# Editing a nanobody against a site-specific integrase

The starting design is a nanobody that sits against a helical stretch of a site-specific integrase, with its acidic CDR3 loop reaching toward nearby basic residues.

Target sequence: MKVRHRVLSDALLYTGMRYAEMQKFALNPHWYESEKKIIHLPRIADRKRKRVTPDRYIYLTRLGKVAVDRLFEDGYKYPSYIAFDGMLKTALKRSKLEVPKDATLSVKTFRKTYESWLVATYPESIPLIAMCQGHSEPTAMKYYLNIPFDKDEKKEIREHLVGWIVE

Starting nanobody: QVQLVESGGGLVQAGGSLRLSCAASGFTFSNYAAYWYRQAPGKEREWVAAINTDGDITRYADSVKGRFTISRDNAKNTVYLQMNSLKPEDTAVYYCNVRNPAYEDDDDEYWGQGTQVTVSA

Structure prediction before any mutation:
């Protein structure tokens, strides 16, 4: 996978943005308050689905700030969802990584992973997590009903989340 | 025509018990996780309890642990909240919510209209 696609993957992972949101964010660097480690996502309407996501703020972890800073270093033309999803699946096959039998790797996997990490680590902050991820609390609660991480995995997850707003 | 109808609310003295029910219709209830929320006057709605689709995993807010029990009967399309040792601070409108965990966003989520619970000193 190209180095620039890894930067995009990290940015998706550490922000939890939907892919369409990330594409718009890349064209609007002023939404990013780098010194505060905050991204302000304005309201985005999806005309085809009639879904409207309200304004929200994403608070970056330390690794999230690194990933987002790298996102703006070059003029990168973002691939379509389908093209990037295909690149991820190809990279998985080449890596020979074993995937758990009920897991599916896709572009959506980054957002799911990040939210599952936040909910598993900070379940008391589910209202904040839901706001940051742009959906209802019951949507975030599904990760609380199904925490798949053991103690060693949770310790590793905490390293990924260093510097998030509740730490 | 999807419906969630809560019942079982009312006036009760502190230390008493109530059992809330939420009857579902118009969809396959067993595919949905179920939740109880409550909203006291002048406060934001807060989560109370959750139960997964099978009923074998439950979660509770700290303020109600040990006093409240969520359960479900998928054959009757109903979720319950058994509330014991009630306190005046449990006074609120209680809402039933269900959500299909197969969806990633707020798709396929429903709310009831609520039932009033009042706990007098």
């Amino acid at each position: 996978m190209k180095v620039r696609h890894r930067v995009l993957s990290d940015a998706l992972l550490y922000t939890g943005m939907r892919y369409a949101e990330m594409q718009k964010f890349a064209l609007n660097p002023h939404w990013y308050e780098s010194e505060k480690k905050i991204i302000h996502l304005p309201r985005i309407a999806d005309r085809k689905r009639k879904r409207v996501t309200p304004d929200r703020y994403i608070y970056l972890t330390r690794l999230g700030k690194v990933a987002v800073d790298r996102l703006f270093e070059d003029g990168y033309k973002y691939p379509s969802y389908i093209a990037f999803d295909g690149m991820l699946k190809t990279a998985l096959k080449r890596s020979k990584l074993e995937v758990p039998k009920d897991a599916t790797l896709s572009v959506k996997t980054f957002r799911k992973t990040y939210e599952s990490w936040l909910v598993a680590t900070y379940p008391e902050s589910i209202p904040l997590i839901a706001m940051c991820q742009g959906h209802s609390e019951p949507t975030a609660m599904k990760y609380y009903l199904n925490i798949p991480f053991d103690k060693d995995e949770k310790k590793e997850i905490r390293e990924h989340l260093v510097g998030w707003i509740v730490e | 025509q999807v419906q969630l109808v809560e019942s079982g609310g009312g006036l009760v003295q502190a230390g008493g018990s109530l059992r809330l029910s939420c009857a579902a219709s118009g969809f396959t209830f067993s595919n949905y996780a179920a939740y109880w929320y409550r909203q006291a006057p002048g406060k934001e709605r807060e989560w109370v309890a959750a139960i997964n689709t099978d009923g074998d995993i439950t979660r509770y807010a700290d303020s109600v642990k040990g006093r409240f029990t969520i359960s479900r009967d998928n054959a009757k399309n109903t979720v319950y909240l058994q509330m014991n040792s009630l306190k005046p601070e449990d006074t609120a409108v209680y809402y039933c919510n269900v959500r299909n965990p197969a969806y990633e966003d707020d798709d396929d989520e429903y709310w009831g209209q609520g039932t009033q619970v009042t706990v007098s000193a």

The binder's framework, CDR1 and CDR2 cover target P138, M141, Y144 and L145, while CDR3 meets target R18, R111, K112, S136 and T139. Numbering is sequential along each chain and follows no antibody scheme. Residues belong to the binder unless labelled as the target's.

All structures and binding changes here are computed, with nothing measured in a laboratory. Each design is compared with the parent sequence, the best one so far.

## Design 1: E104P and E109Q

Problem: In CDR3, E104 forms a salt bridge with target K112, and E109 hydrogen-bonds to target S136. What follows from replacing both?

Solution: Predicted binding is greatly reduced, and no reliable pose emerges. Lost charge or proline's rigid backbone could be responsible.

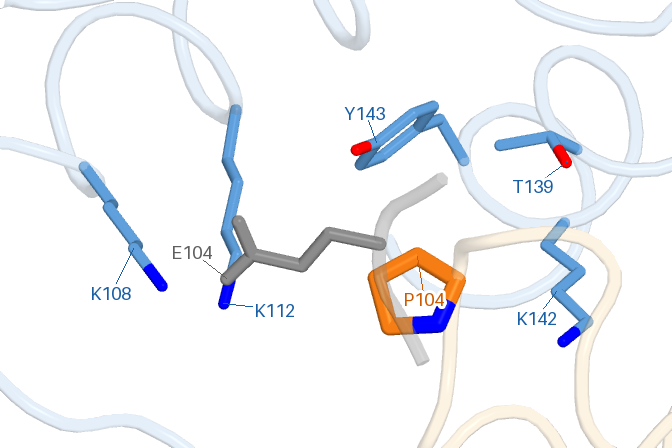
E104P near target K108 and K112, with the old side chain gray, the new one orange and target residues blue. These views use one predicted model apiece and draw its polar contacts as dashes; the text follows the consensus of the predictions, so the two can differ.

## Design 2: Y35A

Problem: Y35 in CDR1 rests against target M141 and L145. How does alanine fare?

Solution: The calculation strongly disfavors it and cannot place the binder confidently. Lost packing may be costly in this particular sequence.

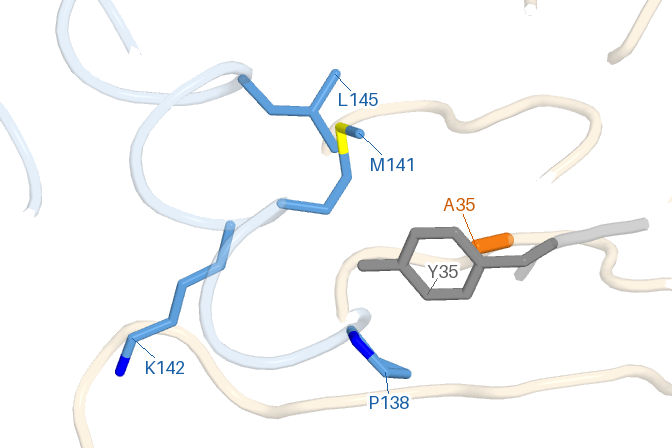
Y35A beside target M141 and L145.

## Design 3: A50L

Problem: A50 in CDR2 touches target L145. What does leucine do here?

Solution: Computed binding goes down sharply, leaving the pose uncertain. There is probably too little room for a larger side chain.

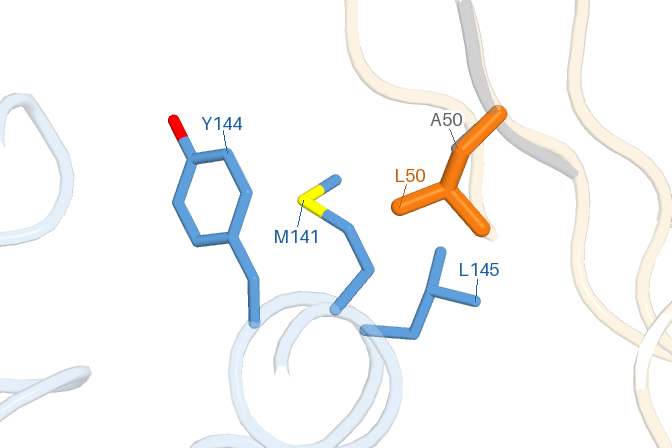
A50L laid onto the parent's pose, near target M141, Y144 and L145.

## Design 4: D105E

Problem: D105 in CDR3 forms salt bridges with target R18 and R111, and its backbone hydrogen-bonds to target T139. Does a longer acid matter?

Solution: Predicted binding is improved, and D105E is carried forward. The same contacts persist, so the cause is unclear, though extra reach may ease the salt-bridge geometry.

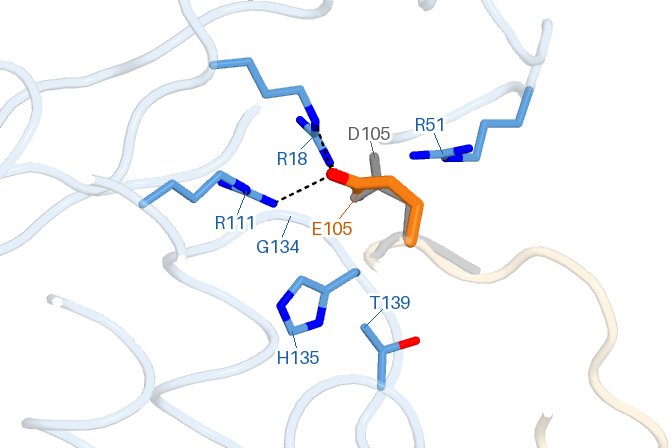
D105E among target R18, R111 and T139.

## Design 5: N97R and E104K

Problem: In CDR3, N97 lies against target P138 and E104 pairs with target K112. What if both become basic?

Solution: This is a far poorer predicted binder, with no dependable pose. Arginine may crowd target P138, or lysine may repel target K112.

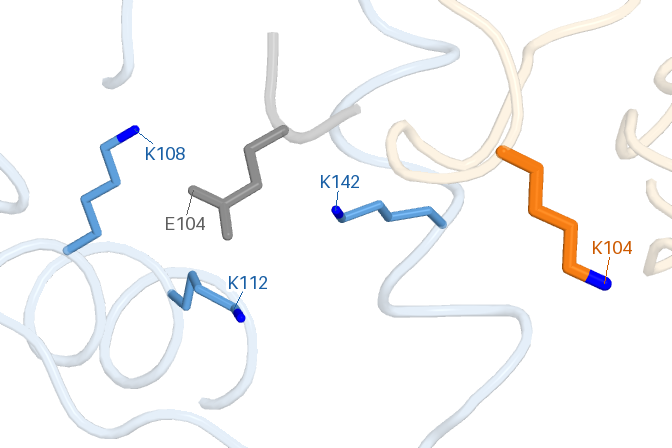
E104K laid onto the parent's pose, near target K108 and K112.

## Design 6: D106E

Problem: D106 in CDR3 touches target H135 and hydrogen-bonds to target S136 and T139. How does glutamate compare?

Solution: Computed binding drops steeply, and the binder's placement becomes unclear. These hydrogen bonds probably depend on aspartate's shorter reach.

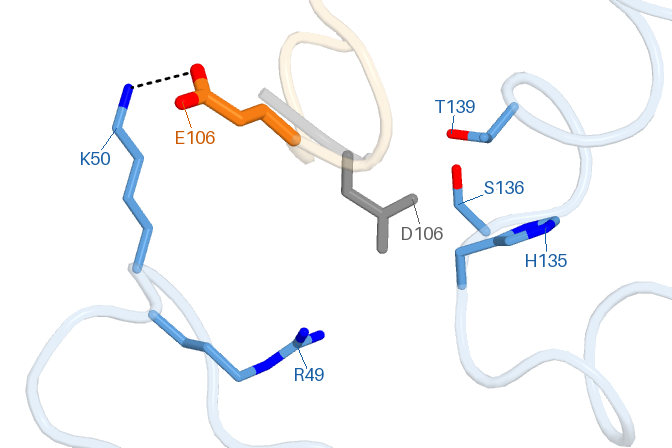
D106E beside target H135, S136 and T139.

## Design 7: E104Y

Problem: E104 both rests against target K112 and pairs with its charge. What happens with tyrosine?

Solution: The edit is strongly disfavored by the calculation, which finds no convincing pose. A neutral ring cannot form a salt bridge, suggesting that the charge matters.

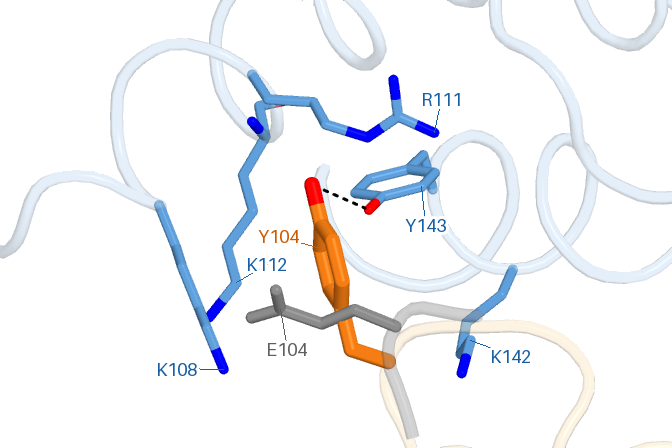
E104Y near target K108, R111 and K112.

## Design 8: Y35Q

Problem: In the current parent sequence, Y35 touches target P138, M141 and L145 and hydrogen-bonds to that proline's backbone. How does glutamine perform?

Solution: Predicted binding is much reduced, without a trustworthy pose. In this setting, a flexible amide may replace those contacts poorly.

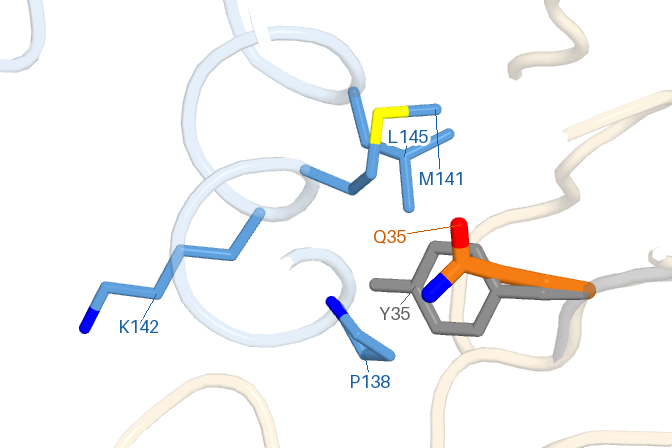
Y35Q laid onto the parent's pose, near target P138, M141 and L145.

## Design 9: E109L

Problem: E109 hydrogen-bonds to target S136 and contacts target P138. What is the effect of leucine?

Solution: Computed binding goes up, and E109L joins the parent sequence. Leucine only grazes target S136 and T139, and Y35 loses its packing against target P138, so the contacts do not explain the gain.

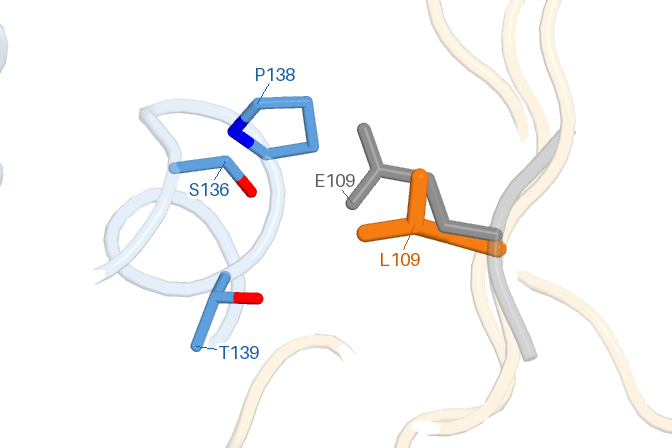
E109L near target S136, P138 and T139.

## Design 10: E104S and E105D

Problem: E104 pairs with target K112, and E105 with target R18 and R111. What does shortening both do?

Solution: The result is a much poorer predicted binder. S104 touches target K112 without a salt bridge, while D105 keeps its bridges and adds one to target K48. Both the lost charge and the reversal of D105E may contribute.

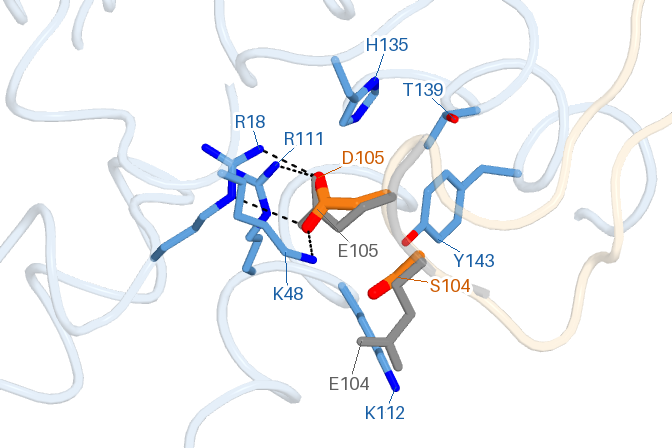
E104S and E105D among target R18, K48, R111 and K112.

## Design 11: Y35S and Y103S

Problem: Y35 lies against target M141 and L145, while Y103 in CDR3 just brushes target K142. What if both become serine?

Solution: The calculation favors the pair, and both are kept. S35 scarcely reaches target M141, and S103 makes no lasting contact. Y37 gains target E137, A50 gains target M141, and E104 switches its salt bridge from target K112 to K108. The binder may settle differently, but neither edit can be credited alone.

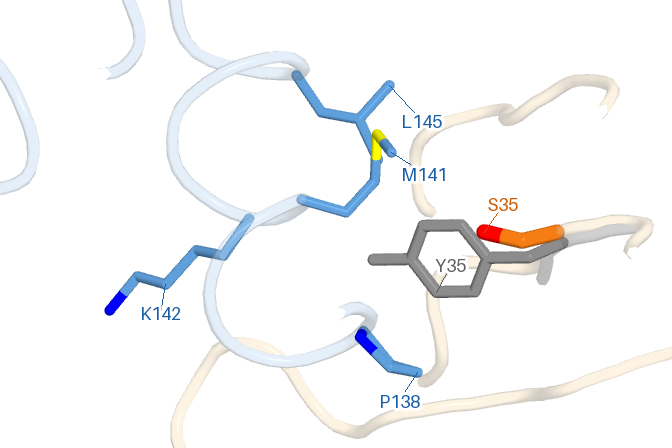
Y35S near target M141 and L145.

## Design 12: D107F and L109Y

Problem: D107 in CDR3 forms a salt bridge with target R51, and L109 skims target S136, P138 and T139. How do two aromatic residues fare?

Solution: Predicted binding falls a long way. Y109 lies against target S136 and P138, but F107 has no stable partner and E105 loses its salt bridges. Disrupted charge pairing probably outweighs the new packing.

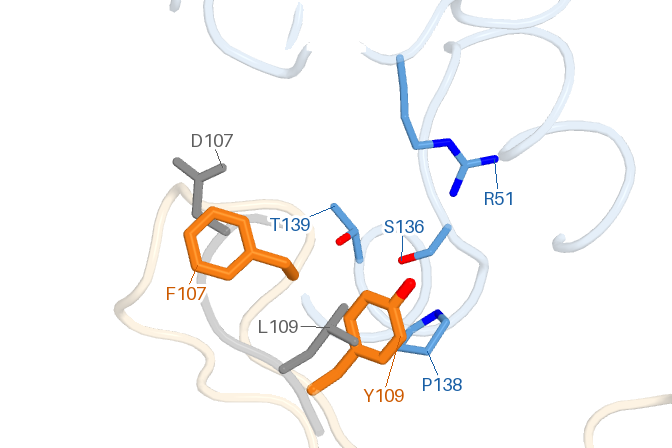
D107F and L109Y with target R51, S136 and P138.

## Design 13: R59L

Problem: R59 in CDR2 leans on target Y144 and hydrogen-bonds to its backbone. What changes with leucine?

Solution: Computed binding goes down markedly. Leucine touches target Y144 and L145, while I57 loses target L145. The missing hydrogen bond, which leucine's side chain cannot donate, is a likely cause.

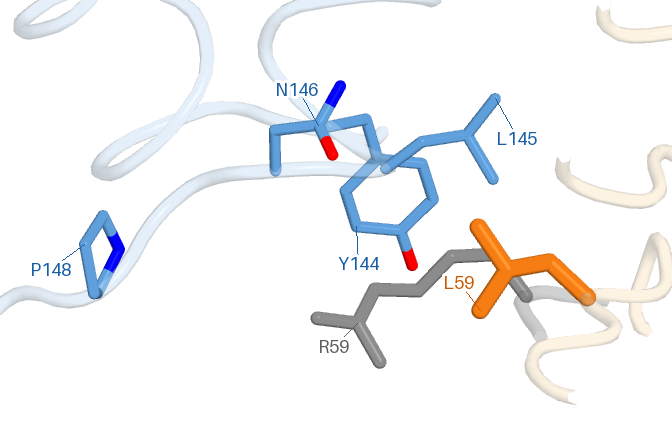
R59L beside target Y144 and L145.

## Design 14: A50V and E105Q

Problem: A50 contacts target M141 and L145, and E105 pairs with target R18 and R111. What do valine and glutamine bring?

Solution: The design is heavily disfavored by the calculation and has no well-defined pose. Crowding at position 50, neutralizing position 105, or both could explain it.

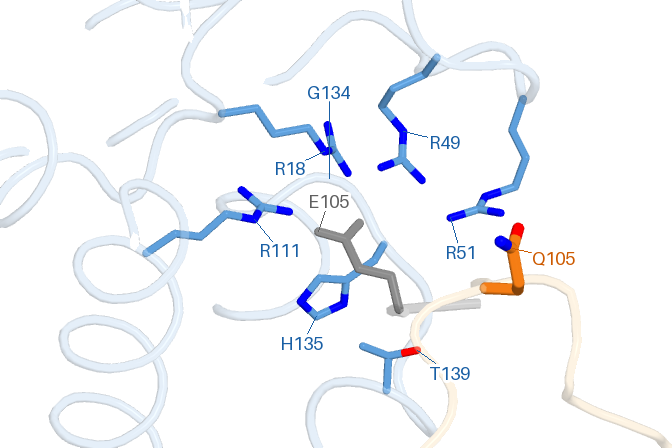
E105Q laid onto the parent's pose, near target R18 and R111.

## Design 15: R59I and P101V

Problem: R59 hydrogen-bonds to the backbone of target Y144, and the backbone of P101 in CDR3 bonds to target K142. How do branched side chains compare?

Solution: Predicted binding is severely reduced. I59 contacts target M141, Y144 and L145, and V101 grazes target K142. Neither keeps its hydrogen bond, and W47 loses target Y144, all of which may contribute.

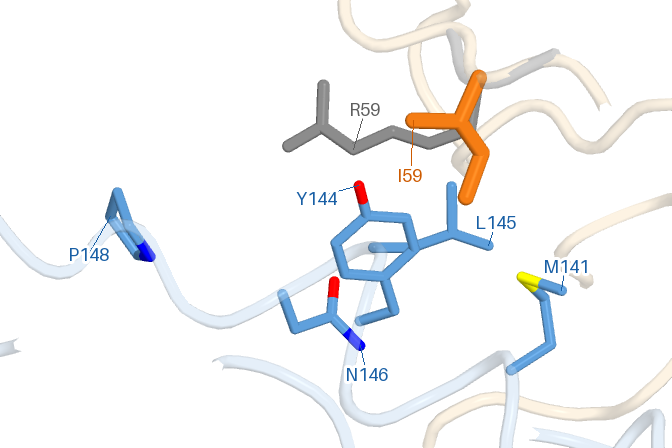
R59I beside target M141, Y144 and L145.

## Design 16: N52L

Problem: N52 in CDR2 makes only slight contact with target L145. What does a hydrophobic replacement do?

Solution: It gives a far poorer predicted binder. L52 settles against target L145, but A50 loses target M141, I57 loses target L145, and R59 loses its hydrogen bond. Leucine seems to displace its neighbors.

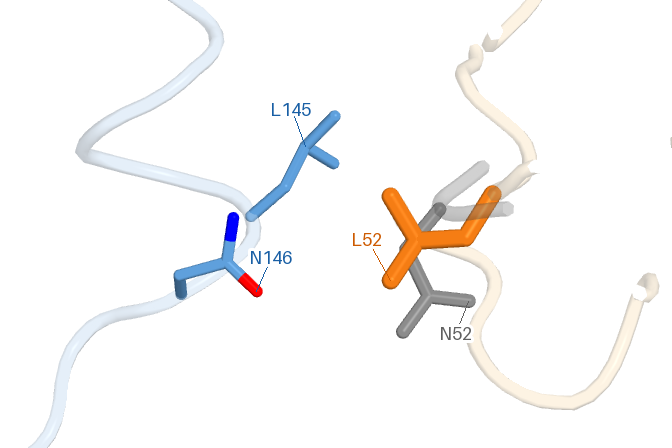
N52L near target L145 and N146.

## Design 17: R59H and P101L

Problem: R59 hydrogen-bonds to target Y144, and P101 to target K142. What happens with histidine and leucine?

Solution: Computed binding goes down. H59 keeps the backbone bond and adds another to target Y144, while L101 trades its bond for packing against target K142. W47 loses target Y144 and R99 its hydrogen bond to target T139, which may explain the decline.

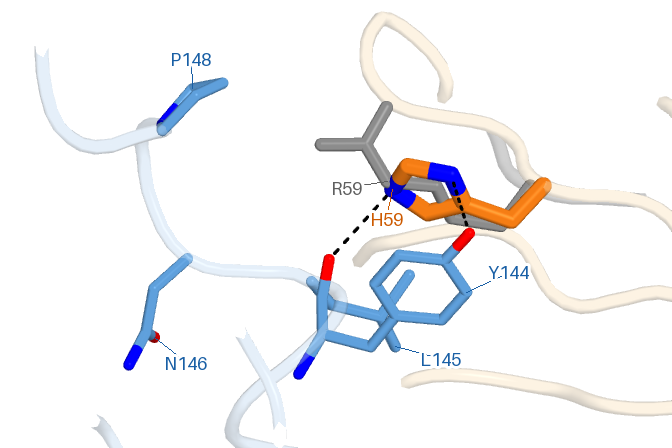
R59H beside target Y144 and L145.

## What this target wants

The best overall is design 11, which carries Y35S, Y103S, D105E and E109L. It is a far better predicted binder than the start, with a confidently modelled interface.

Final nanobody: QVQLVESGGGLVQAGGSLRLSCAASGFTFSNYAASWYRQAPGKEREWVAAINTDGDITRYADSVKGRFTISRDNAKNTVYLQMNSLKPEDTAVYYCNVRNPASEEDDDLYWGQGTQVTVSA

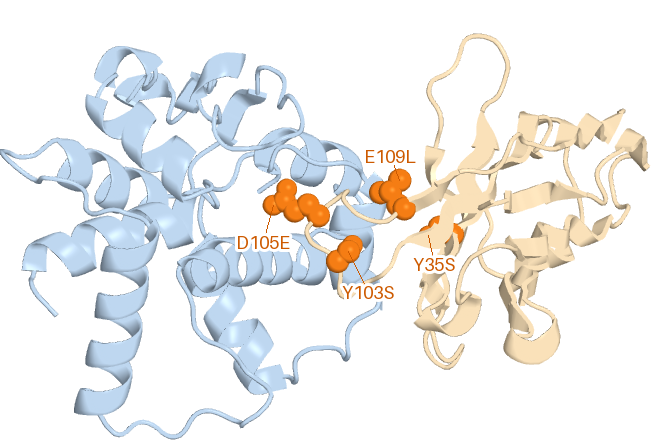
The final complex, with the target pale blue, the binder pale orange and side chains that differ from the start as orange spheres.

The predictions favor an acidic CDR3: E104 facing target K108, E105 reaching target R18 and R111, D106 bonding to target S136 and T139, and D107 pairing with target R51. Length matters too, with glutamate preferred at 105 and aspartate at 106, whereas 109 needs no acid.

Along the target helix, Y37, N97, R99 and W111 surround target P138, while W47, a small A50 and I57 cover target M141, Y144 and L145. Position 59 is best served by arginine, a hydrogen-bond donor to the target backbone. Serines at 35 and 103 are supported only as a pair, since alanine or glutamine alone at 35 fares badly.

The predictions argue against removing the charges at 104 to 107, enlarging position 50, or adding hydrophobic contacts at 52 and 59 at the expense of existing hydrogen bonds.